Designing a minibinder against a DUF1850 domain-containing protein

The target is a DUF1850 domain-containing protein from Paracoccus sp. JM45.

Target sequence: MMLCVASGAFLLSLATAEFTLDWQHSVEHTLWWERWRITDAGLAPVAARITASGAGMEPPPDAVLRDGVWEFTPTVPPQRDIWLGASGASMGGWQLCAGGQCHDLPEGDGPLHLWSAPDCTRP

Starting binder: SEFIERMIRRYGEAALNPPLYGLDEYSREEAERLLEEVLEVVVERLRKAGDEEGVRAARERYEANREAIRAHFR

Predicted starting complex, target first:
């Protein structure tokens, strides 16, 4: 199974069992970090760290607040896909890391689409 | 709206930047309405802090995520 990432004409294909998504903002440092696993049933989130500089999403009851960051294990079932906003706006961009290598994902080419498949060929 | 206030209290501006998944449980209109509600609270907080650049950035992030929602439902 491959991890597939696409936006417009961009396509990234990775043979991996796990990856991380990281939202980096240069000055305000809005931290949004998740680790994901590629499973037979889809993409499963296995860890999350999200800044607590103000709240948007209800974390699970087992979330721990440490140094202004909520840490928890997401409790959602495996997902068919993930969509990321990627406008090229001043809010920064997404970094995806797998197998010890990190990729700065495109900005401004429309939303990013992540899924898993035996191959990443698009029709 | 108690749910929205807890979301904003916990995640702040990051509430406009989540990876989007599980959207099949919503209609497009429901997903967009939730995102708009988050934006309204975030903008109000930024305006009270006098952060006009933050308001502009939050609106830009909102539009990017709205486009991602629409891509899912396309």
């Amino acid at each position: 199974m491959m991890l597939c990432v696409a936006s417009g004409a961009f396509l990234l294909s990775l043979a991996t069992a796990e990856f991380t998504l990281d939202w980096q903002h240069s000055v305000e440092h809005t931290l949004w970090w998740e680790r994901w696993r590629i499973t037979d049933a889809g993409l499963a989130p296995v860890a999350a760290r999200i800044t607590a500089s103000g709240a948007g999403m209800e974390p699970p009851p087992d979330a721990v607040l440490r140094d202004g960051v909520w840490e928890f294990t997401p409790t959602v079932p495996p997902q068919r896909d993930i969509w990321l906003g990627a406008s090229g706006a001043s809010m920064g961009g997404w970094q995806l890391c797998a197998g010890g290598q990190c990729h700065d994902l495109p900005e401004g080419d429309g939303p990013l689409h992540l899924w898993s498949a035996p191959d990443c060929t698009r029709p | 709206s108690e749910f929205i206030e807890r979301m904003i209290r916990r995640y702040g501006e990051a509430a406009l930047n989540p990876p989007l998944y599980g959207l099949d449980e919503y209609s497009r209109e429901e997903a967009e309405r939730l995102l708009e509600e988050v934006l309204e609270v975030v903008v109000e907080r930024l305006r009270k802090a006098g952060d006009e650049e933050g308001v502009r950035a939050a609106r830009e992030r909102y539009e990017a995520n709205r486009e991602a929602i629409r891509a899912h439902f396309r």

Every structure and every effect on binding described here is a computed prediction, not a measurement.

Q: The first candidate is Ile4Val+Arg9Lys+Tyr21His+His72Tyr. Binder loop residue Tyr21 rests against target Trp36, Val76 and Gln79, His72 in helix 3 hydrogen-bonds to target Trp83, and the other two lack steady contacts. Does it bind worse than the start?

A: Yes, it is predicted to bind far worse, with no reliable pose. Disturbed aromatic contacts may be responsible, but no mutation is isolated.

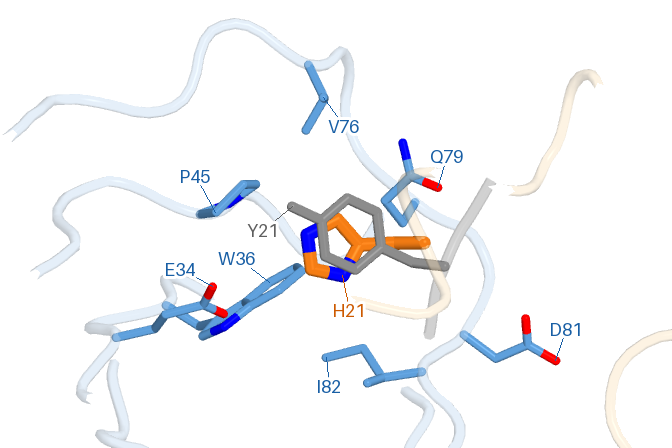
Tyr21His overlaid on the earlier pose, old side chain gray and new orange, with target Trp36, Val76 and Gln79 in blue. Throughout, dashed lines are the polar contacts of just the one model drawn; only those that persist from model to model count as bonds in the text.

Q: Binder Arg9, in helix 1, has no steady target partner. Is Arg9Leu an improvement or a regression over the incumbent, still the starting design?

A: A large predicted regression, with no dependable placement. The starting contacts do not explain it.

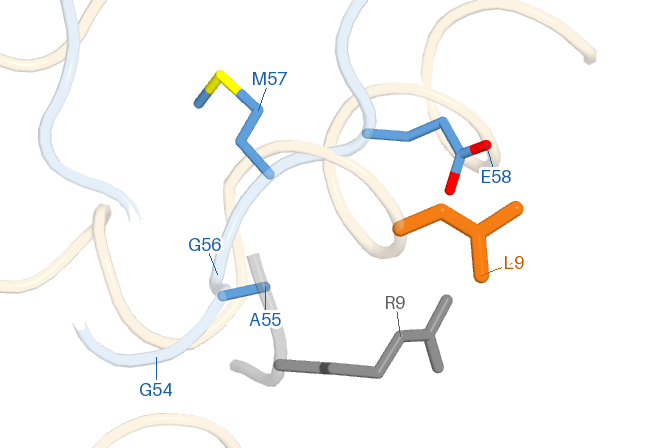
Arg9Leu overlaid on the earlier pose, near target Met57 and Glu58.

Q: Binder Asp24 forms a salt bridge with target Arg80, Arg45 grazes target Ala55, and Ala71 meets target Trp83. Does Arg9Trp+Asp24Asn+Arg45Gln+Ala71Arg leave binding intact?

A: No, predicted binding is severely impaired and the pose is uncertain. Neutralizing the salt bridge may contribute, as may replacing Arg9.

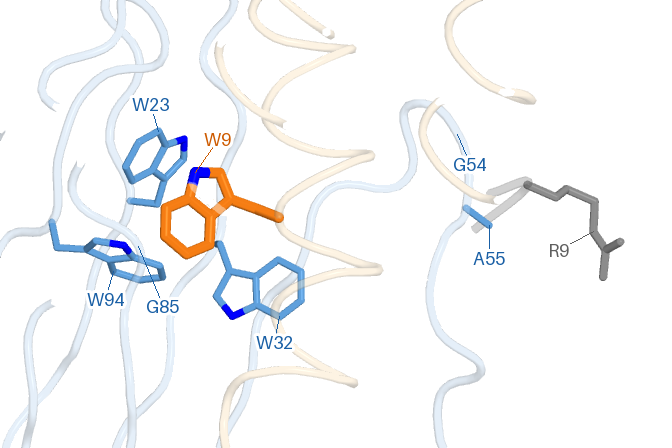
Arg9Trp overlaid on the earlier pose, with target Trp23, Trp32 and Ala55.

Q: Binder Leu34 and Leu39, in helix 2, make no lasting target contact. Does Leu34Arg+Leu39Phe bring stronger binding?

A: No, modelled binding weakens greatly, and no clear pose emerges. The binder's own packing may be disturbed.

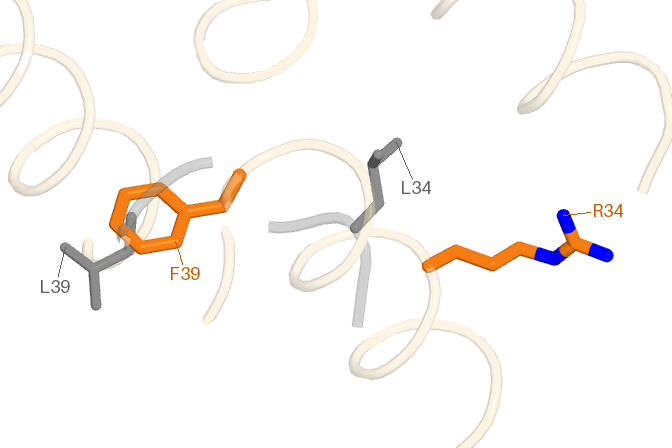
Leu34Arg+Leu39Phe, with no target residue close enough to draw.

Q: Binder Arg10 brushes target Gly56 to Glu58, and Tyr11 meets target Ile50 and Met57. In the binder's loop, Ala14 and Pro19 touch target Trp32, with Pro19 also reaching target Glu34, Leu84 and Trp94. Is binding worse after Arg10Val+Tyr11Asn+Ala14Ile+Pro19Leu?

A: Yes, far worse in the prediction, without a credible pose. Reshaping this largely nonpolar patch probably spoils its fit.

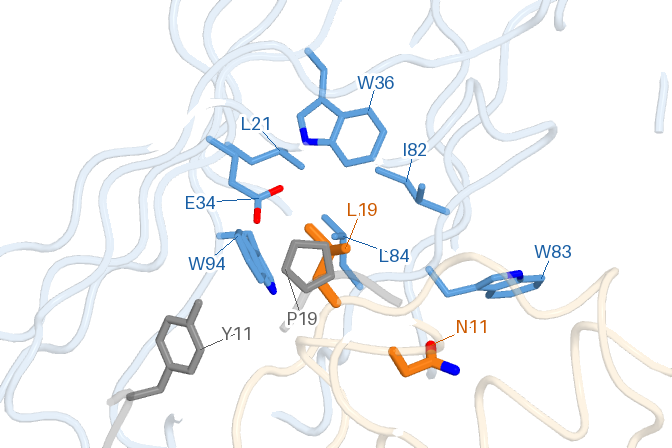
Pro19Leu and Tyr11Asn, with target Glu34, Leu84 and Trp94.

Q: Arg10Asn+Tyr21Val+Arg45Tyr+Arg61Tyr alters two glancing arginines, the tyrosine on target Trp36, and helix 3's Arg61, which lies against target Trp23 and Met91. Is it an improvement or a regression?

A: A large computed regression, with placement unresolved. One possible cause is that valine cannot span the surface Tyr21 covers.

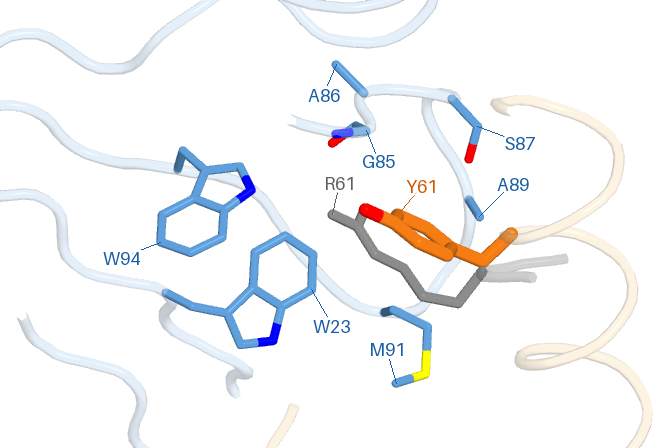
Arg61Tyr overlaid on the earlier pose, near target Trp23 and Met91.

Q: Neither Arg6 nor Arg9 in the binder's first helix steadily touches the target. Does Arg6Lys+Arg9Asn leave binding intact?

A: No, it impairs predicted binding. Asn9 skims target Glu58 and binder Tyr21 gains target Ile82, neither of which explains the loss.

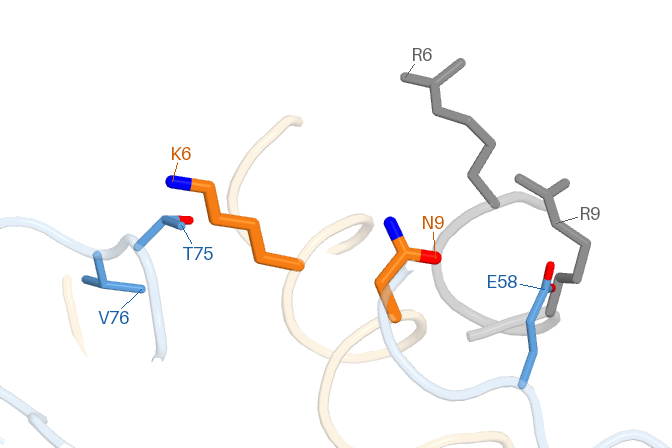
Arg6Lys+Arg9Asn with target Glu58, Thr75 and Val76, the old binder overlaid on the new pose.

Q: Binder loop residue Asn17 lies on target Trp23, and Ala64 in helix 3 on target Gly85 and Ser87. Does Asn17Leu+Ala64Gly strengthen binding?

A: Yes, stronger binding is predicted, and this candidate becomes the incumbent. Leu17 keeps target Trp23, Gly64 lightly touches target Gly85 and Ala86, and binder Ala68 gains target Trp83. Leucine may suit the aromatic ring better, and glycine may let the helix approach, but their contributions cannot be separated.

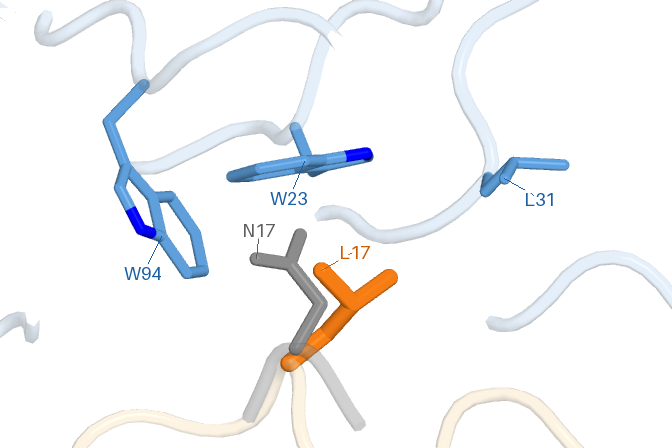
Asn17Leu with target Trp23, Leu31 and Trp94.

Q: Binder Ala57, in helix 3, contacts target Met91. Is Ala57Tyr a worse binder than the incumbent?

A: No, it is expected to bind about the same, and is not kept. The pose shifts: Tyr57 meets target Trp23 and binder Leu17 gains target Trp32, while binder Pro19 and Glu67 lose target Trp94 and Pro111 respectively. Gains and losses plausibly cancel.

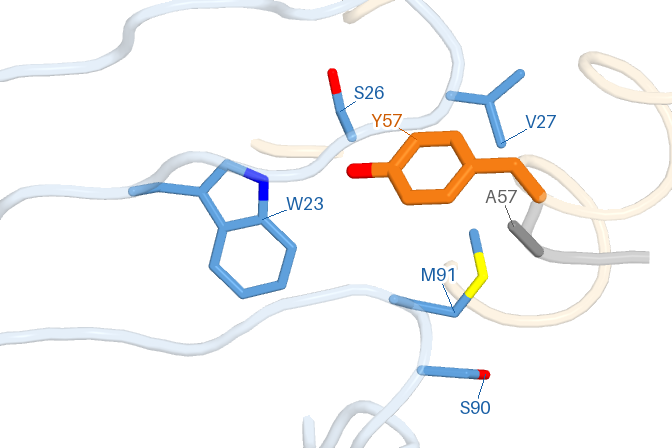
Ala57Tyr with target Trp23, Val27 and Met91.

Q: Binder Tyr11 now rests on target Trp32 and Ile50, while Pro19 nestles among target Trp32, Glu34, Ile82, Leu84 and Trp94. Is Tyr11Asn+Pro19Ser an improvement or a regression?

A: A predicted regression. In a shifted pose, Asn11 hydrogen-bonds to target Thr75 and Ser19 to target Glu34, but binder Leu20 loses its backbone bond to target Trp83, and Leu17 leaves target Trp23. The new polar contacts apparently cannot repay those losses.

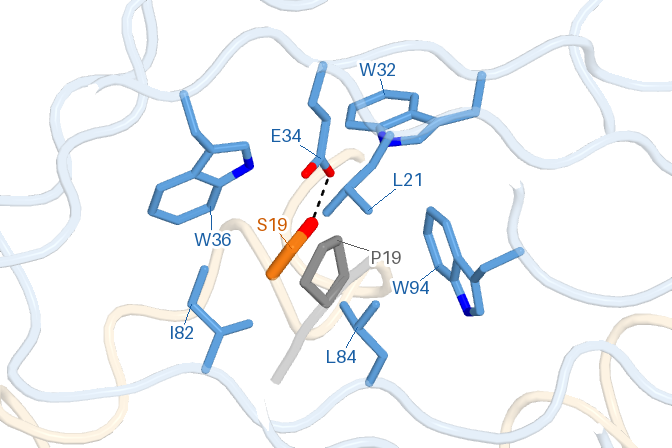
Pro19Ser with target Trp32, Glu34 and Trp36.

Q: In the binder's loop, Pro18 touches target Trp32, Leu20 pairs backbones with target Trp83, and Leu23 grazes that tryptophan. Binder Glu60 hydrogen-bonds to target Ala89 and Ser90. Does Pro18Leu+Leu20Gln+Leu23Val+Glu60Asn preserve binding?

A: No, computed binding falls sharply, leaving no trustworthy pose. Poorer nonpolar cover for target Trp83 or shorter reach at binder position 60 could contribute.

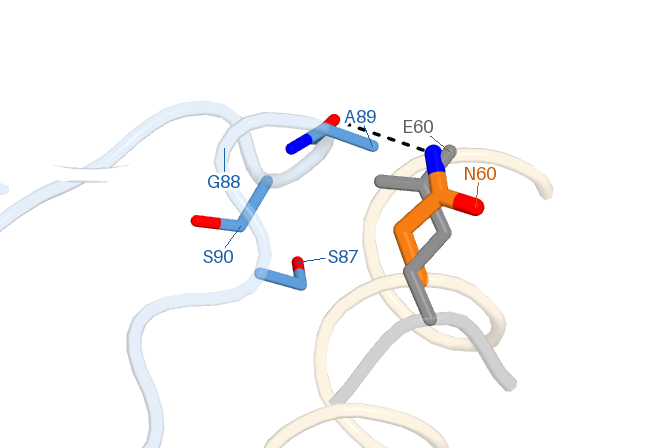
Glu60Asn with target Ser87, Ala89 and Ser90.

Q: Binder Leu23 makes only marginal contact with target Trp83. Does Leu23Asn alone bring stronger binding?

A: No, predicted binding is much weaker, with no settled pose. So light a contact hardly explains this; the leucine may instead support the loop's shape.

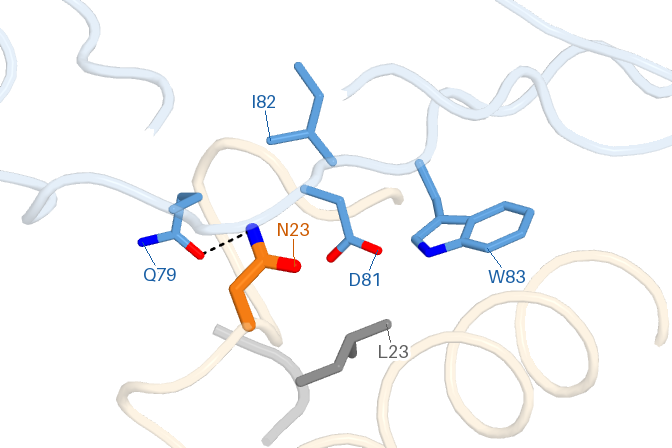
Leu23Asn with target Gln79, Ile82 and Trp83.

Q: Binder Pro18 sits in the loop against target Trp32. Is the binder worse after Pro18Gln?

A: No, it is predicted to bind better and becomes the incumbent. Gln18 retains target Trp32, which binder Leu17 now also reaches. Releasing proline's backbone constraint may let the loop fit more closely.

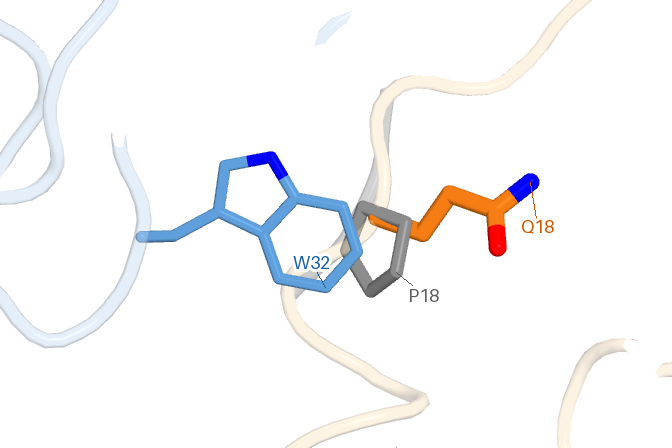
Pro18Gln beside target Trp32.

Q: Binder Ala71, late in helix 3, lies against target Trp83. Is Ala71Leu an improvement or a regression?

A: A large modelled regression. Leu71 touches target Trp83 and Pro111, but the pose moves, and binder Arg9, Arg10 and Tyr11 lose contacts with target Glu58, Pro60 and Ile50 respectively. Extra bulk here seems to lever helix 1 away.

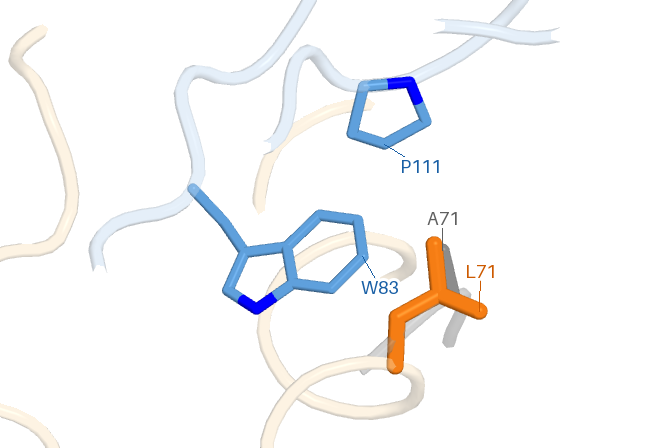
Ala71Leu with target Trp83 and Pro111.

Q: One helical turn earlier, binder Ala68 meets target Trp83 and Pro111. Does Ala68Met leave binding intact?

A: No, predicted binding is badly impaired, with no convincing pose. Methionine is probably too large for this close approach.

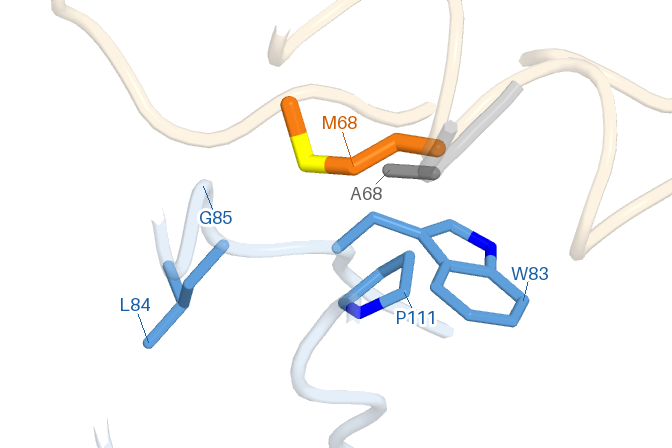
Ala68Met with target Trp83, Gly85 and Pro111.

Q: Binder Ala57 touches target Met91, while Ile4 in helix 1, Val41 in helix 2 and the terminal Arg74 lack steady partners. Does Ile4Val+Val41Ala+Ala57Tyr+Arg74Gln bring stronger binding than the incumbent's?

A: Yes, computed binding strengthens, and all four mutations carry forward. Tyr57 spans target Val27 and Met91, though binder Glu67 loosens from target Pro111. The ring may add useful nonpolar packing, but Ala57Tyr alone is neutral in an earlier background, so it cannot take sole credit.

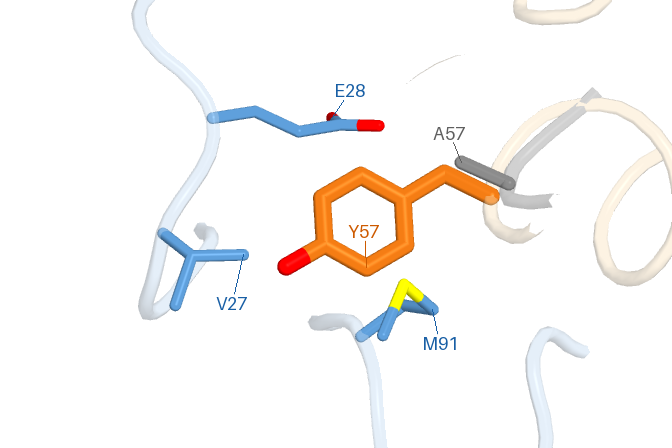
Ala57Tyr with target Val27, Glu28 and Met91.

Q: Binder Arg9 now forms a salt bridge and a backbone hydrogen bond with target Glu58. Gln18 rests on target Trp32, while Leu23 and Glu67 skim target Trp83 and Pro111 respectively. Is binding worse after Arg9Lys+Gln18Glu+Leu23Ala+Glu67Asp?

A: Yes, it is predicted to be far worse, with no reliable placement. Glu18 might repel target Glu34, but binder positions 9 and 23 are also sensitive on their own.

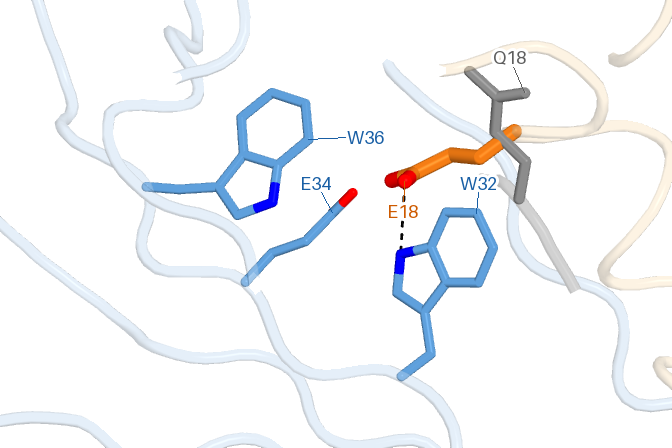
Gln18Glu with target Trp32, Glu34 and Trp36.

The best design overall carries Ile4Val+Asn17Leu+Pro18Gln+Val41Ala+Ala57Tyr+Ala64Gly+Arg74Gln. It is predicted to bind far better than the start, with a confidently modelled interface.

Final binder: SEFVERMIRRYGEAALLQPLYGLDEYSREEAERLLEEVLEAVVERLRKAGDEEGVRYARERYEGNREAIRAHFQ

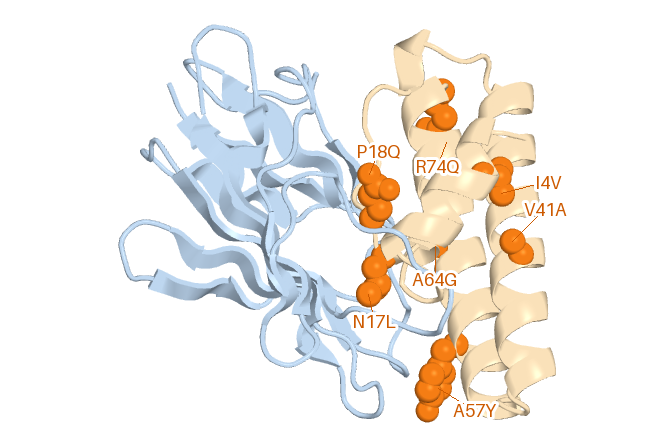
The final complex, target pale blue and binder pale orange, with side chains that differ from the start as orange spheres.

The predictions favor a binder whose loop fits closely against the target's tryptophans: Leu17 on target Trp23 and Trp32, Gln18 and Pro19 on target Trp32, and Leu20 pairing backbones with target Trp83. Aromatic binder residues flank this core, with Tyr11 on target Trp32 and Ile50, Tyr21 on target Val76 and Ile82, and Tyr57 on target Val27 and Met91. Binder Arg9 and Asp24 supply charges complementary to target Glu58 and Arg80, while binder Glu60 and His72 hydrogen-bond to target Ser90 and Trp83.

The predictions also favor small side chains at binder positions 68 and 71, and retaining Arg9 and Leu23. They disfavor crowding target Trp83, trading the packing of binder Tyr11 and Pro19 for small polar groups, and assuming that a residue with little target contact is free to change.